# Designing a minibinder against a Mesorhizobium spore coat U domain

The target is a spore coat U domain-containing protein from Mesorhizobium.

Target sequence: MAQTSCSVSATGVSFGTIGILDTAVDTTGDLAVTCTSGASYTVGLNGGLANAQPTARLLADGAATITYGLYKDSARSQPWGDETVSNGTQSGTGSGQAQSFTIYGRIPAQMSPIPGVYGDTITVTVTY

Starting minibinder: MNKYFLILPLFASAGGDDDELEEFLASSEAEPSVDEEEVERRAREFRRRLREFQERRRARRRAA

Folding the sequences together gives this model.
């Protein structure tokens, strides 16, 4: 029986300091997966605090919210979600070494938020 | 199929206060786990800590 193992690490994703949201604010994060060489795996991101759609996620400070999205590509056209979303996950084949995936984030133009620190938590799932 | 789970925090600061937030993020590193219930408990604990952080900042603004 082959022993397959994976591990995952990521830094938190920050949109930084935001002001007037008359234009989108973009950011990136990094996620690293290390799996046994040859192991197929997928990486999913769940709906977070609001159990939201991948393009309409919520950052919250109490009752106040900011809508944001997470994407697989730099053009931010392919939402990154989980198995409940068509083509929502990332796929990879383990190399025995860390393999990096960029998380592309966007706060689209919307009503400017009241002052505060807005946050969300999502669960990253590596399936292998 | 096997699964491995990690909590990923995400943030934005409206109104320009980010040194404490970065320190909060650094101190809030989540450990990955094979146990989904444990990861969910850690997510709830992180959200509690975040709310306390947010309340402290609001309290400081009122006191100033």
């Amino acid at each position: 029986m082959a022993q397959t193992s994976c591990s995952v690490s990521a830094t938190g994703v920050s949109f930084g300091t935001i002001g007037i949201l008359d234009t989108a604010v973009d950011t990136t994060g990094d996620l690293a997966v290390t799996c046994t060489s040859g192991a197929s795996y997928t990486v999913g991101l769940n709906g977070g605090l609001a159990n939201a759609q991948p393009t309409a996620r919520l950052l919250a400070d109490g009752a106040a919210t900011i809508t944001y999205g997470l994407y697989k590509d730099s053009a931010r056209s392919q939402p990154w979600g989980d198995e409940t979303v068509s083509n929502g996950t990332q796929s990879g084949t383990g190399s025995g070494q860390a393999q990096s995936f960029t998380i592309y984030g966007r706060i689209p133009a919307q009503m400017s938020p009241i002052p505060g620190v807005y946050g969300d938590t999502i669960t990253v799932t590596v399936t292998y | 199929m096997n699964k491995y789970f990690l909590i990923l925090p995400l943030f934005a600061s409206a109104g320009g206060d980010d040194d404490e937030l970065e320190e909060f993020l650094a101190s809030s590193e989540a450990e990955p786990s094979v146990d989904e219930e444990e990861v969910e408990r850690r997510a709830r604990e992180f959200r509690r800590r975040l709310r306390e952080f947010q309340e402290r900042r609001r309290a400081r603004r009122r006191a100033a």

All structures here, and all judgments of whether binding rises, falls or holds, are computed rather than measured.

## F5->L + Q54->I

Up, down or flat: where does F5->L + Q54->I send predicted binding?

Result: Down, so the starting binder remains the working design. On the binder's strand, L5 packs on target T123 instead of T125. On its second helix, Q54 hydrogen-bonds to the backbone of target A60 and V117, whereas I54 only packs on V117. Losing those polar links may be the cost, though neither mutation is tested alone.

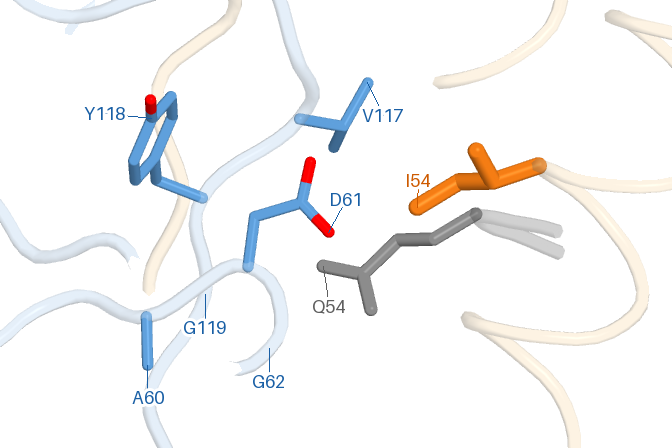
Q54->I near target A60, D61 and V117, with the old side chain gray, the new one orange and target residues blue. The close-ups each come from a single predicted structure, whose polar contacts are dashed; the text goes by what most predictions agree on, which may be fewer bonds.

## P9->I + A14->Q

Does P9->I + A14->Q at least equal the working design?

Result: Yes, predicted binding matches, but the variant is not adopted. Binder I9 gives up proline's packing on target G12, and Q14 trades target Y118 for P113. Both keep their backbone hydrogen bonds, which may matter more than these side-chain contacts.

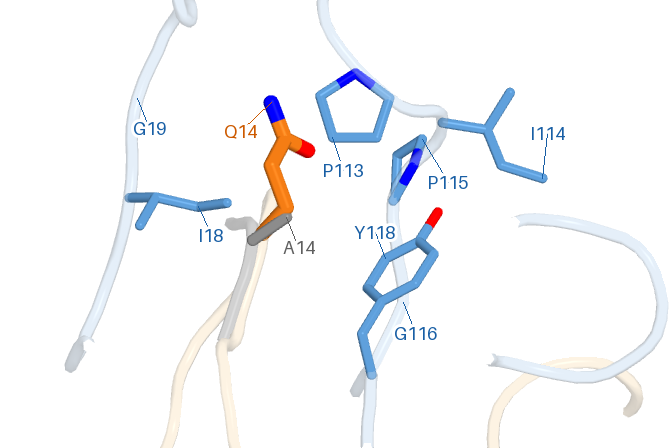
A14->Q beside target I18, P113 and Y118.

## L6->W + P9->R + Q54->K

How does L6->W + P9->R + Q54->K alter recognition of the target?

Result: Predicted recognition worsens, and the variant is dropped. Binder W6 adds packing on target V124, while R9 leaves target G12. Binder K54 forms a salt bridge with target D61 but loses the hydrogen bond to A60. The added contacts do not ensure a better fit, and no single mutation can be blamed.

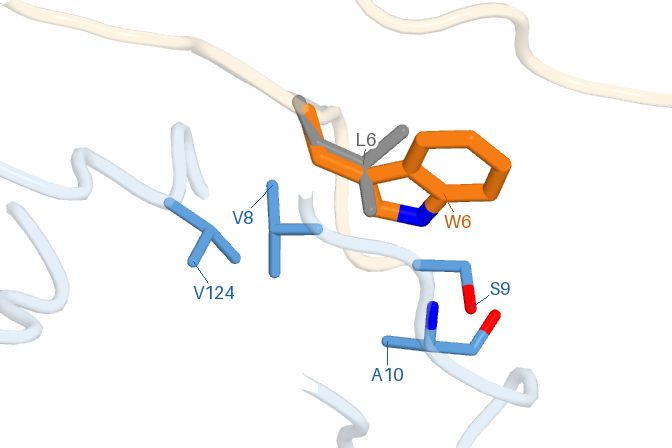
L6->W against target V8, S9, A10 and V124.

## Q54->Y + R58->T

Would you expect Q54->Y + R58->T to help the binder engage?

Result: No, it is predicted to hinder engagement and is discarded. The variant cannot be placed reliably on the target, so its contacts are unknown. It replaces both the glutamine that bonds to the target backbone and the arginine that pairs with target D61, plausibly loosening the second helix.

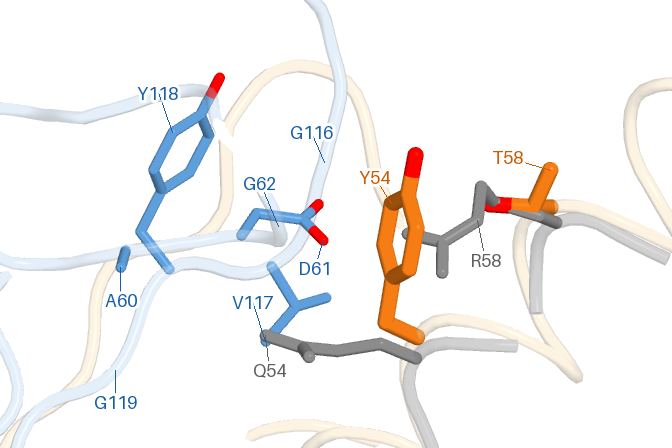
Q54->Y + R58->T near target A60, D61 and V117.

## K3->R + L10->F + L21->F

What does K3->R + L10->F + L21->F do to recognition?

Result: It looks essentially the same in the model, so the working design stays. Binder F10 occupies leucine's hydrophobic site among target V13, Y68, L70 and I122, and also reaches I103, suggesting room for a ring. Binder R3 keeps target T125 but loses T127, and F21 packs on target V117 as leucine does.

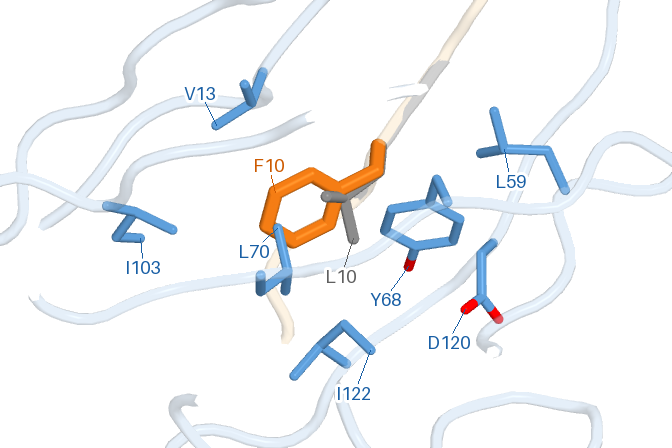
L10->F among target V13, Y68, L70, I103 and I122.

## F46->Y

Before F46->Y goes on the order sheet, does it hurt binding?

Result: No, it is predicted to be neutral, and F46 stays. Either ring on the binder's second helix packs on target T121, and the added hydroxyl finds no target partner.

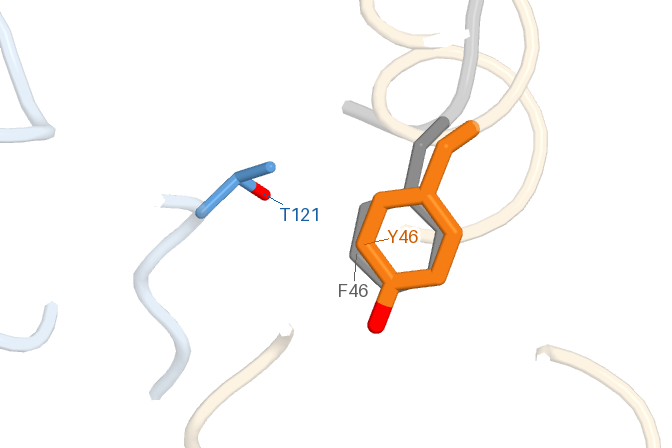
F46->Y next to target T121.

## Y4->F

Does Y4->F move predicted binding up, down or not at all?

Result: It stays flat, and Y4 is retained. Binder F4 preserves the packing on target S7 and V8 and the backbone pairing with V126. The hydroxyl appears dispensable.

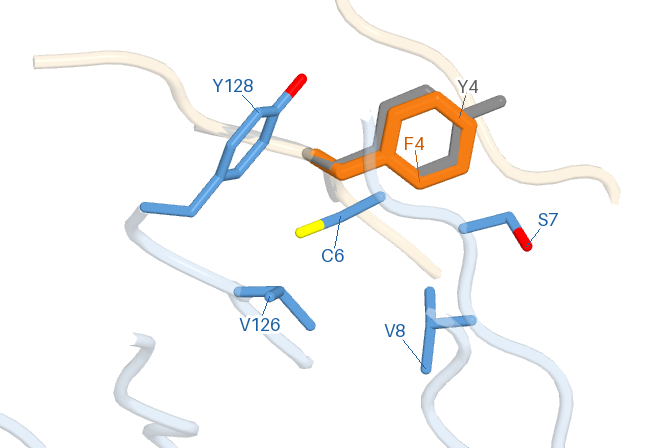
Y4->F beside target S7, V8 and V126.

## K3->G + A14->G + L21->N

Does K3->G + A14->G + L21->N clear the bar set by the working design?

Result: No, predicted binding falls far short, with no dependable placement on the target, and the variant is rejected. The mutations remove side chains that pack on target T125 and T127 (binder K3), I18 and Y118 (binder A14), and V117 (binder L21). Glycine also makes a strand more flexible, which may compound the loss.

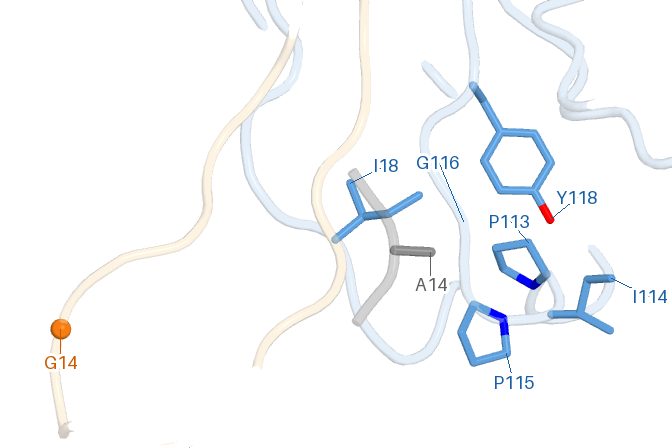
A14->G laid onto the working design's pose, near target I18, G116 and Y118.

## M1->I + P9->A + V39->P

How does recognition respond to M1->I + P9->A + V39->P?

Result: It worsens in the prediction, so none is kept. Binder I1 only grazes target T127, where methionine packs, and A9 loses target G12. Binder position 39 has no stable target contact before or after, but proline could disturb its helix.

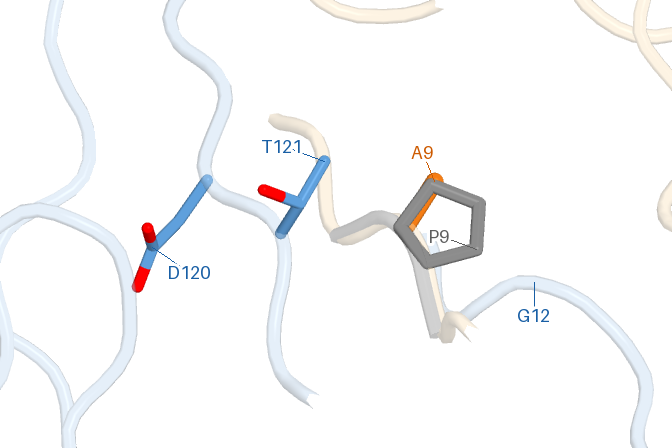
P9->A near target G12, D120 and T121.

## A12->M

Should A12->M help the binder engage the target?

Result: No, modelled engagement seems unaffected, and A12 remains. Alanine offers only backbone pairing with target Y118, while methionine also packs on target F15, I18, I107, P113 and Y118. Binder I7, F11 and A14 lose some packing, however, which may offset the gain.

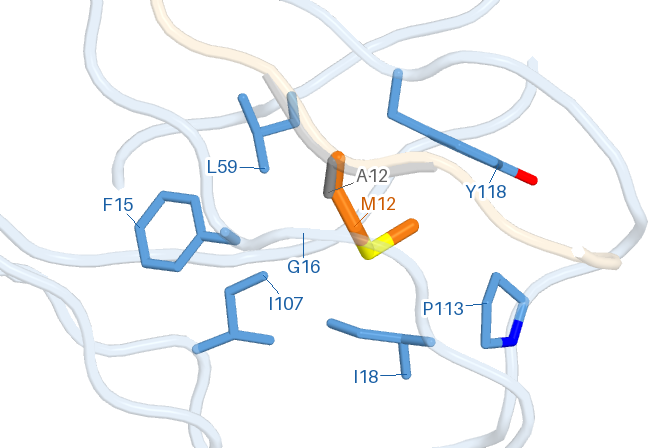
A12->M among target F15, I18, I107, P113 and Y118.

## P9->V + F46->Y

What effect does P9->V + F46->Y have on recognition?

Result: Predicted recognition is much the same, and the variant is set aside. Binder Y46 again packs on target T121, while V9 loses target G12 but keeps the backbone bond to V13. Since F46->Y is neutral alone, simply replacing the proline seems to offer little.

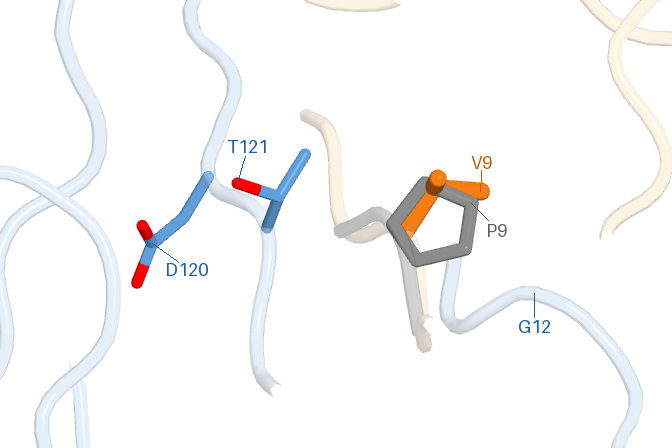
P9->V near target G12, D120 and T121.

## M1->V + F46->L

Would ordering M1->V + F46->L cost any binding?

Result: No, the prediction is essentially neutral, and the working design stands. Binder V1 merely brushes target T127 and Y128, and L46 takes over the packing on target T121. Neither the long terminal side chain nor the ring seems essential.

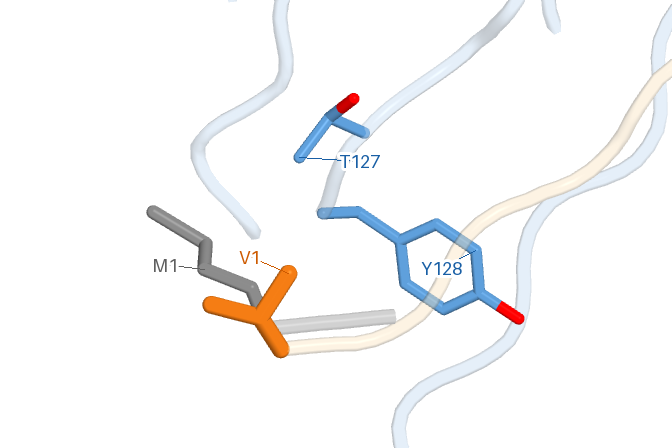
M1->V beside target T127 and Y128.

## N2->K + S13->N + A14->G

Is predicted binding up, down or flat with N2->K + S13->N + A14->G?

Result: Flat, so nothing is carried forward. Binder K2 adds a hydrogen bond to the backbone of target T4, G14 loses packing on target I18 and Y118, and all three positions keep their backbone pairing. Glycine is tolerated here, so A14->G alone probably does not explain the steep fall when it accompanies K3->G + L21->N.

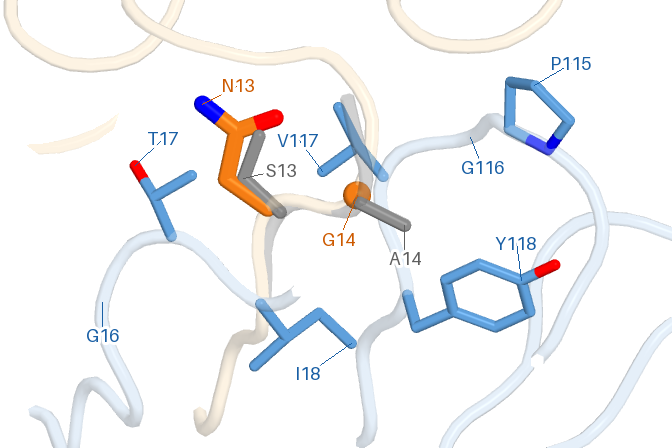
S13->N + A14->G along target G16, I18, G116 and Y118.

## L8->E + V39->I + R58->H

Can L8->E + V39->I + R58->H keep up with the working design?

Result: Yes, it matches in predicted binding, without replacing it. Binder E8 swaps target V124 for G12 and still packs on V13 and I122; the contacts do not explain why a charge is tolerated there. Binder I39 just reaches target T123. Binder H58 hydrogen-bonds to target D61, perhaps standing in for arginine's salt bridge.

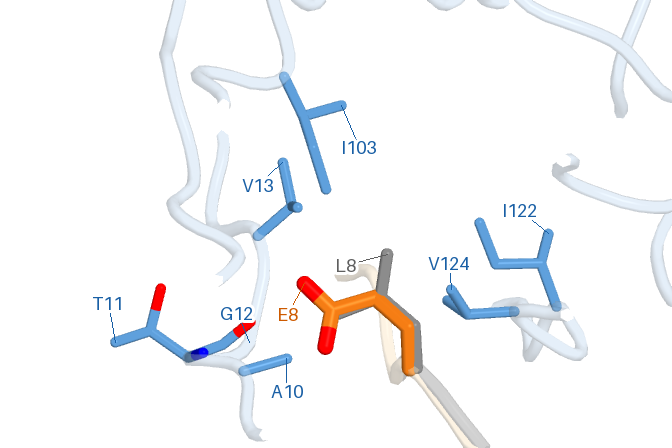
L8->E among target G12, V13, I122 and V124.

## P9->M + F11->M

How does P9->M + F11->M change the way the binder recognises the target?

Result: Predicted recognition improves, and this becomes the working design. Binder M9 packs on target T121 instead of G12, while M11 drops the ring's contact with target G119. Backbone pairing holds, and binder E22 and L25 on the first helix now meet target S14. The flexible methionines may let that helix settle closer, but their contributions are not separated.

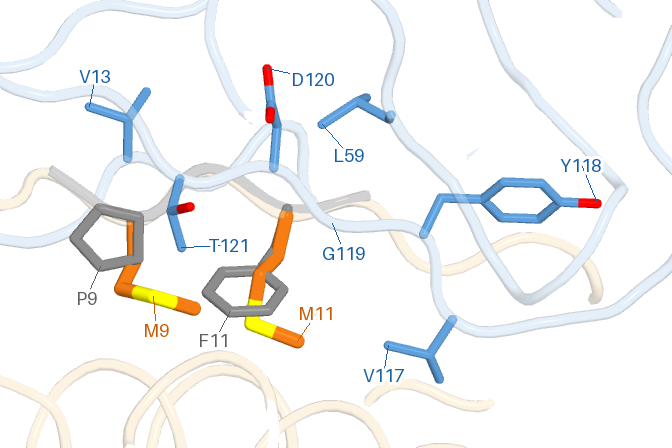
P9->M + F11->M near target V13, G119 and T121.

## N2->W + L6->F + R57->M

Would you expect better engagement from N2->W + L6->F + R57->M?

Result: No, the model has it hindering engagement, and the variant is dropped. Binder W2 keeps target Y128, M57 keeps target V117, and F6 adds target V124. Elsewhere, binder D18 and R47 lose hydrogen bonds to target T17 and T121. Both variants with a ring at binder position 6 fare worse, hinting at crowding, though each carries other mutations.

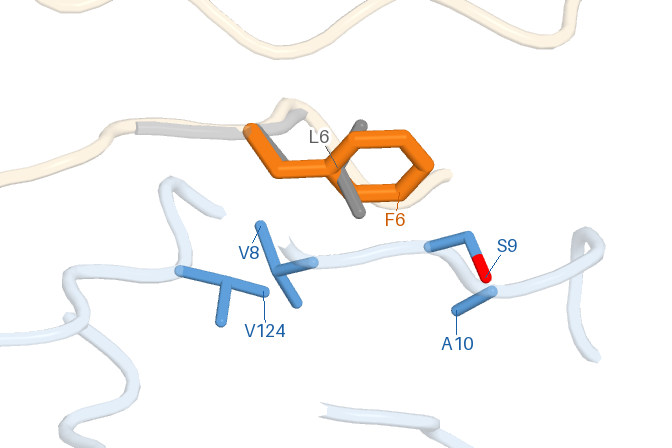
L6->F against target V8, S9, A10 and V124.

## Y4->V

What happens to recognition with Y4->V?

Result: It improves in the prediction, and V4 joins the working design. In the current complex, binder Y4 lies on target C6 and S7, whereas valine packs on C6, V8 and V126. Binder F5 also gains target T123. A compact, branched, strand-favoring side chain appears to fit between these target strands better than a ring.

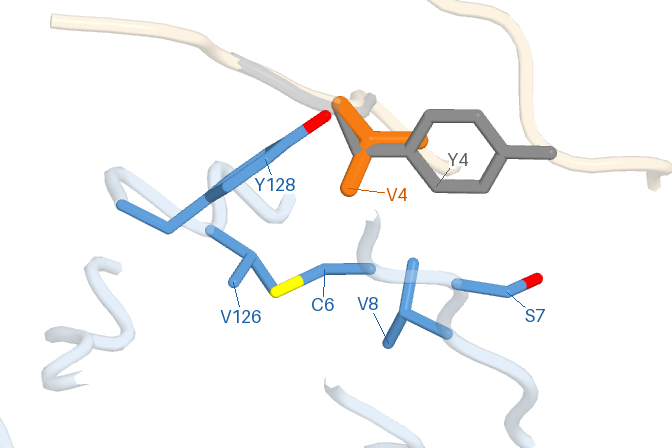
Y4->V among target C6, S7, V8 and V126.

## V4->A + R61->N

Before ordering V4->A + R61->N, should you worry that it hurts binding?

Result: Yes, predicted binding suffers, so V4 and R61 stay. Binder A4 keeps its backbone bond to target V126 but loses all of valine's packing. Binder N61 loses arginine's contact with target P115. Alanine is probably too small, although either loss could contribute.

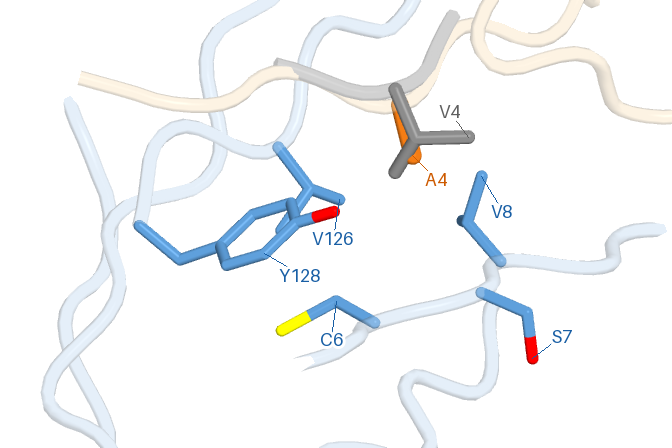
V4->A near target C6, V8 and V126.

## N2->H + L10->I + V39->E

Up, down or flat: how does N2->H + L10->I + V39->E affect predicted binding?

Result: Up, and the variant becomes the working design. Binder I10 keeps leucine's hydrophobic partners and adds target F15 and L59. Binder E39 hydrogen-bonds to target T123, where valine has no lasting contact, and H2 holds target Y128 as asparagine does. Fuller packing and the new hydrogen bond are both plausible causes.

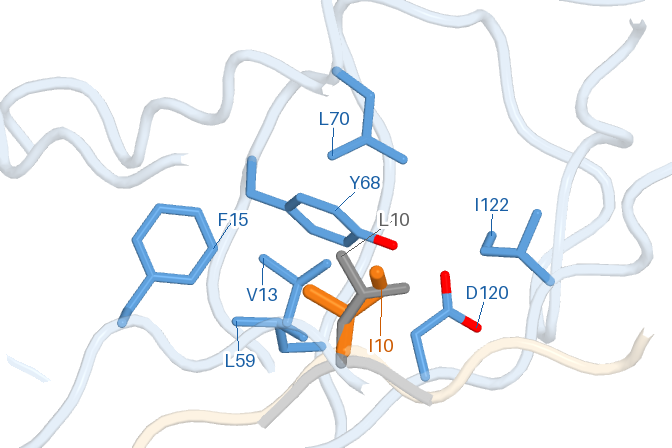
L10->I among target V13, F15, L59, Y68, L70 and I122.

## What this target wants from a binder

The best design carries N2->H + Y4->V + P9->M + L10->I + F11->M + V39->E. It is predicted to bind far better than the start, with a confidently modelled interface.

Final sequence: MHKVFLILMIMASAGGDDDELEEFLASSEAEPSVDEEEEERRAREFRRRLREFQERRRARRRAA

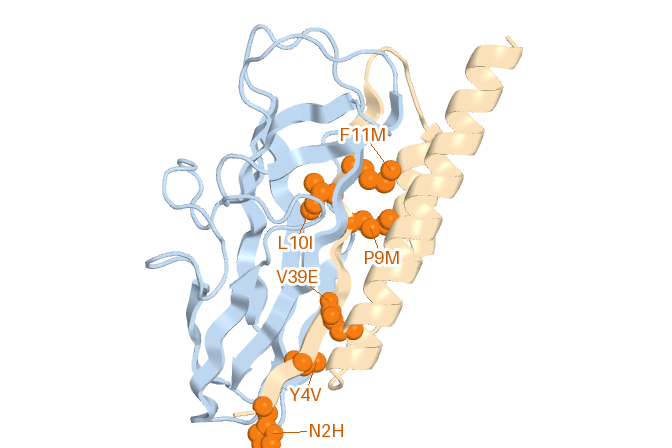
The final complex, with the target pale blue, the binder pale orange and side chains that differ from the start as orange spheres.

The predictions favor a binder strand whose backbone pairs with target residues from G116 to Y128 on one side and V13 to I18 on the other. The clearest side-chain preference is valine at binder position 4, against target C6, V8 and V126. Binder position 10 suits a hydrophobic residue among target V13, Y68, L70 and I122, with isoleucine in the best design. Methionines at binder positions 9 and 11 are favored as a pair, and leucine is the safest choice at 6.

On the second helix, the predictions favor glutamine at binder position 54 for the backbone of target A60 and V117, and a polar partner for target D61 at 58. Glutamate at 39, facing target T123, belongs to a favored combination.

Variants that replace binder Q54, put a ring at 6 or a proline at 39, or trim side chains at several contact sites together are all predicted to bind worse. That evidence comes from combined mutations, so it calls for caution at those positions without proving any one of them responsible.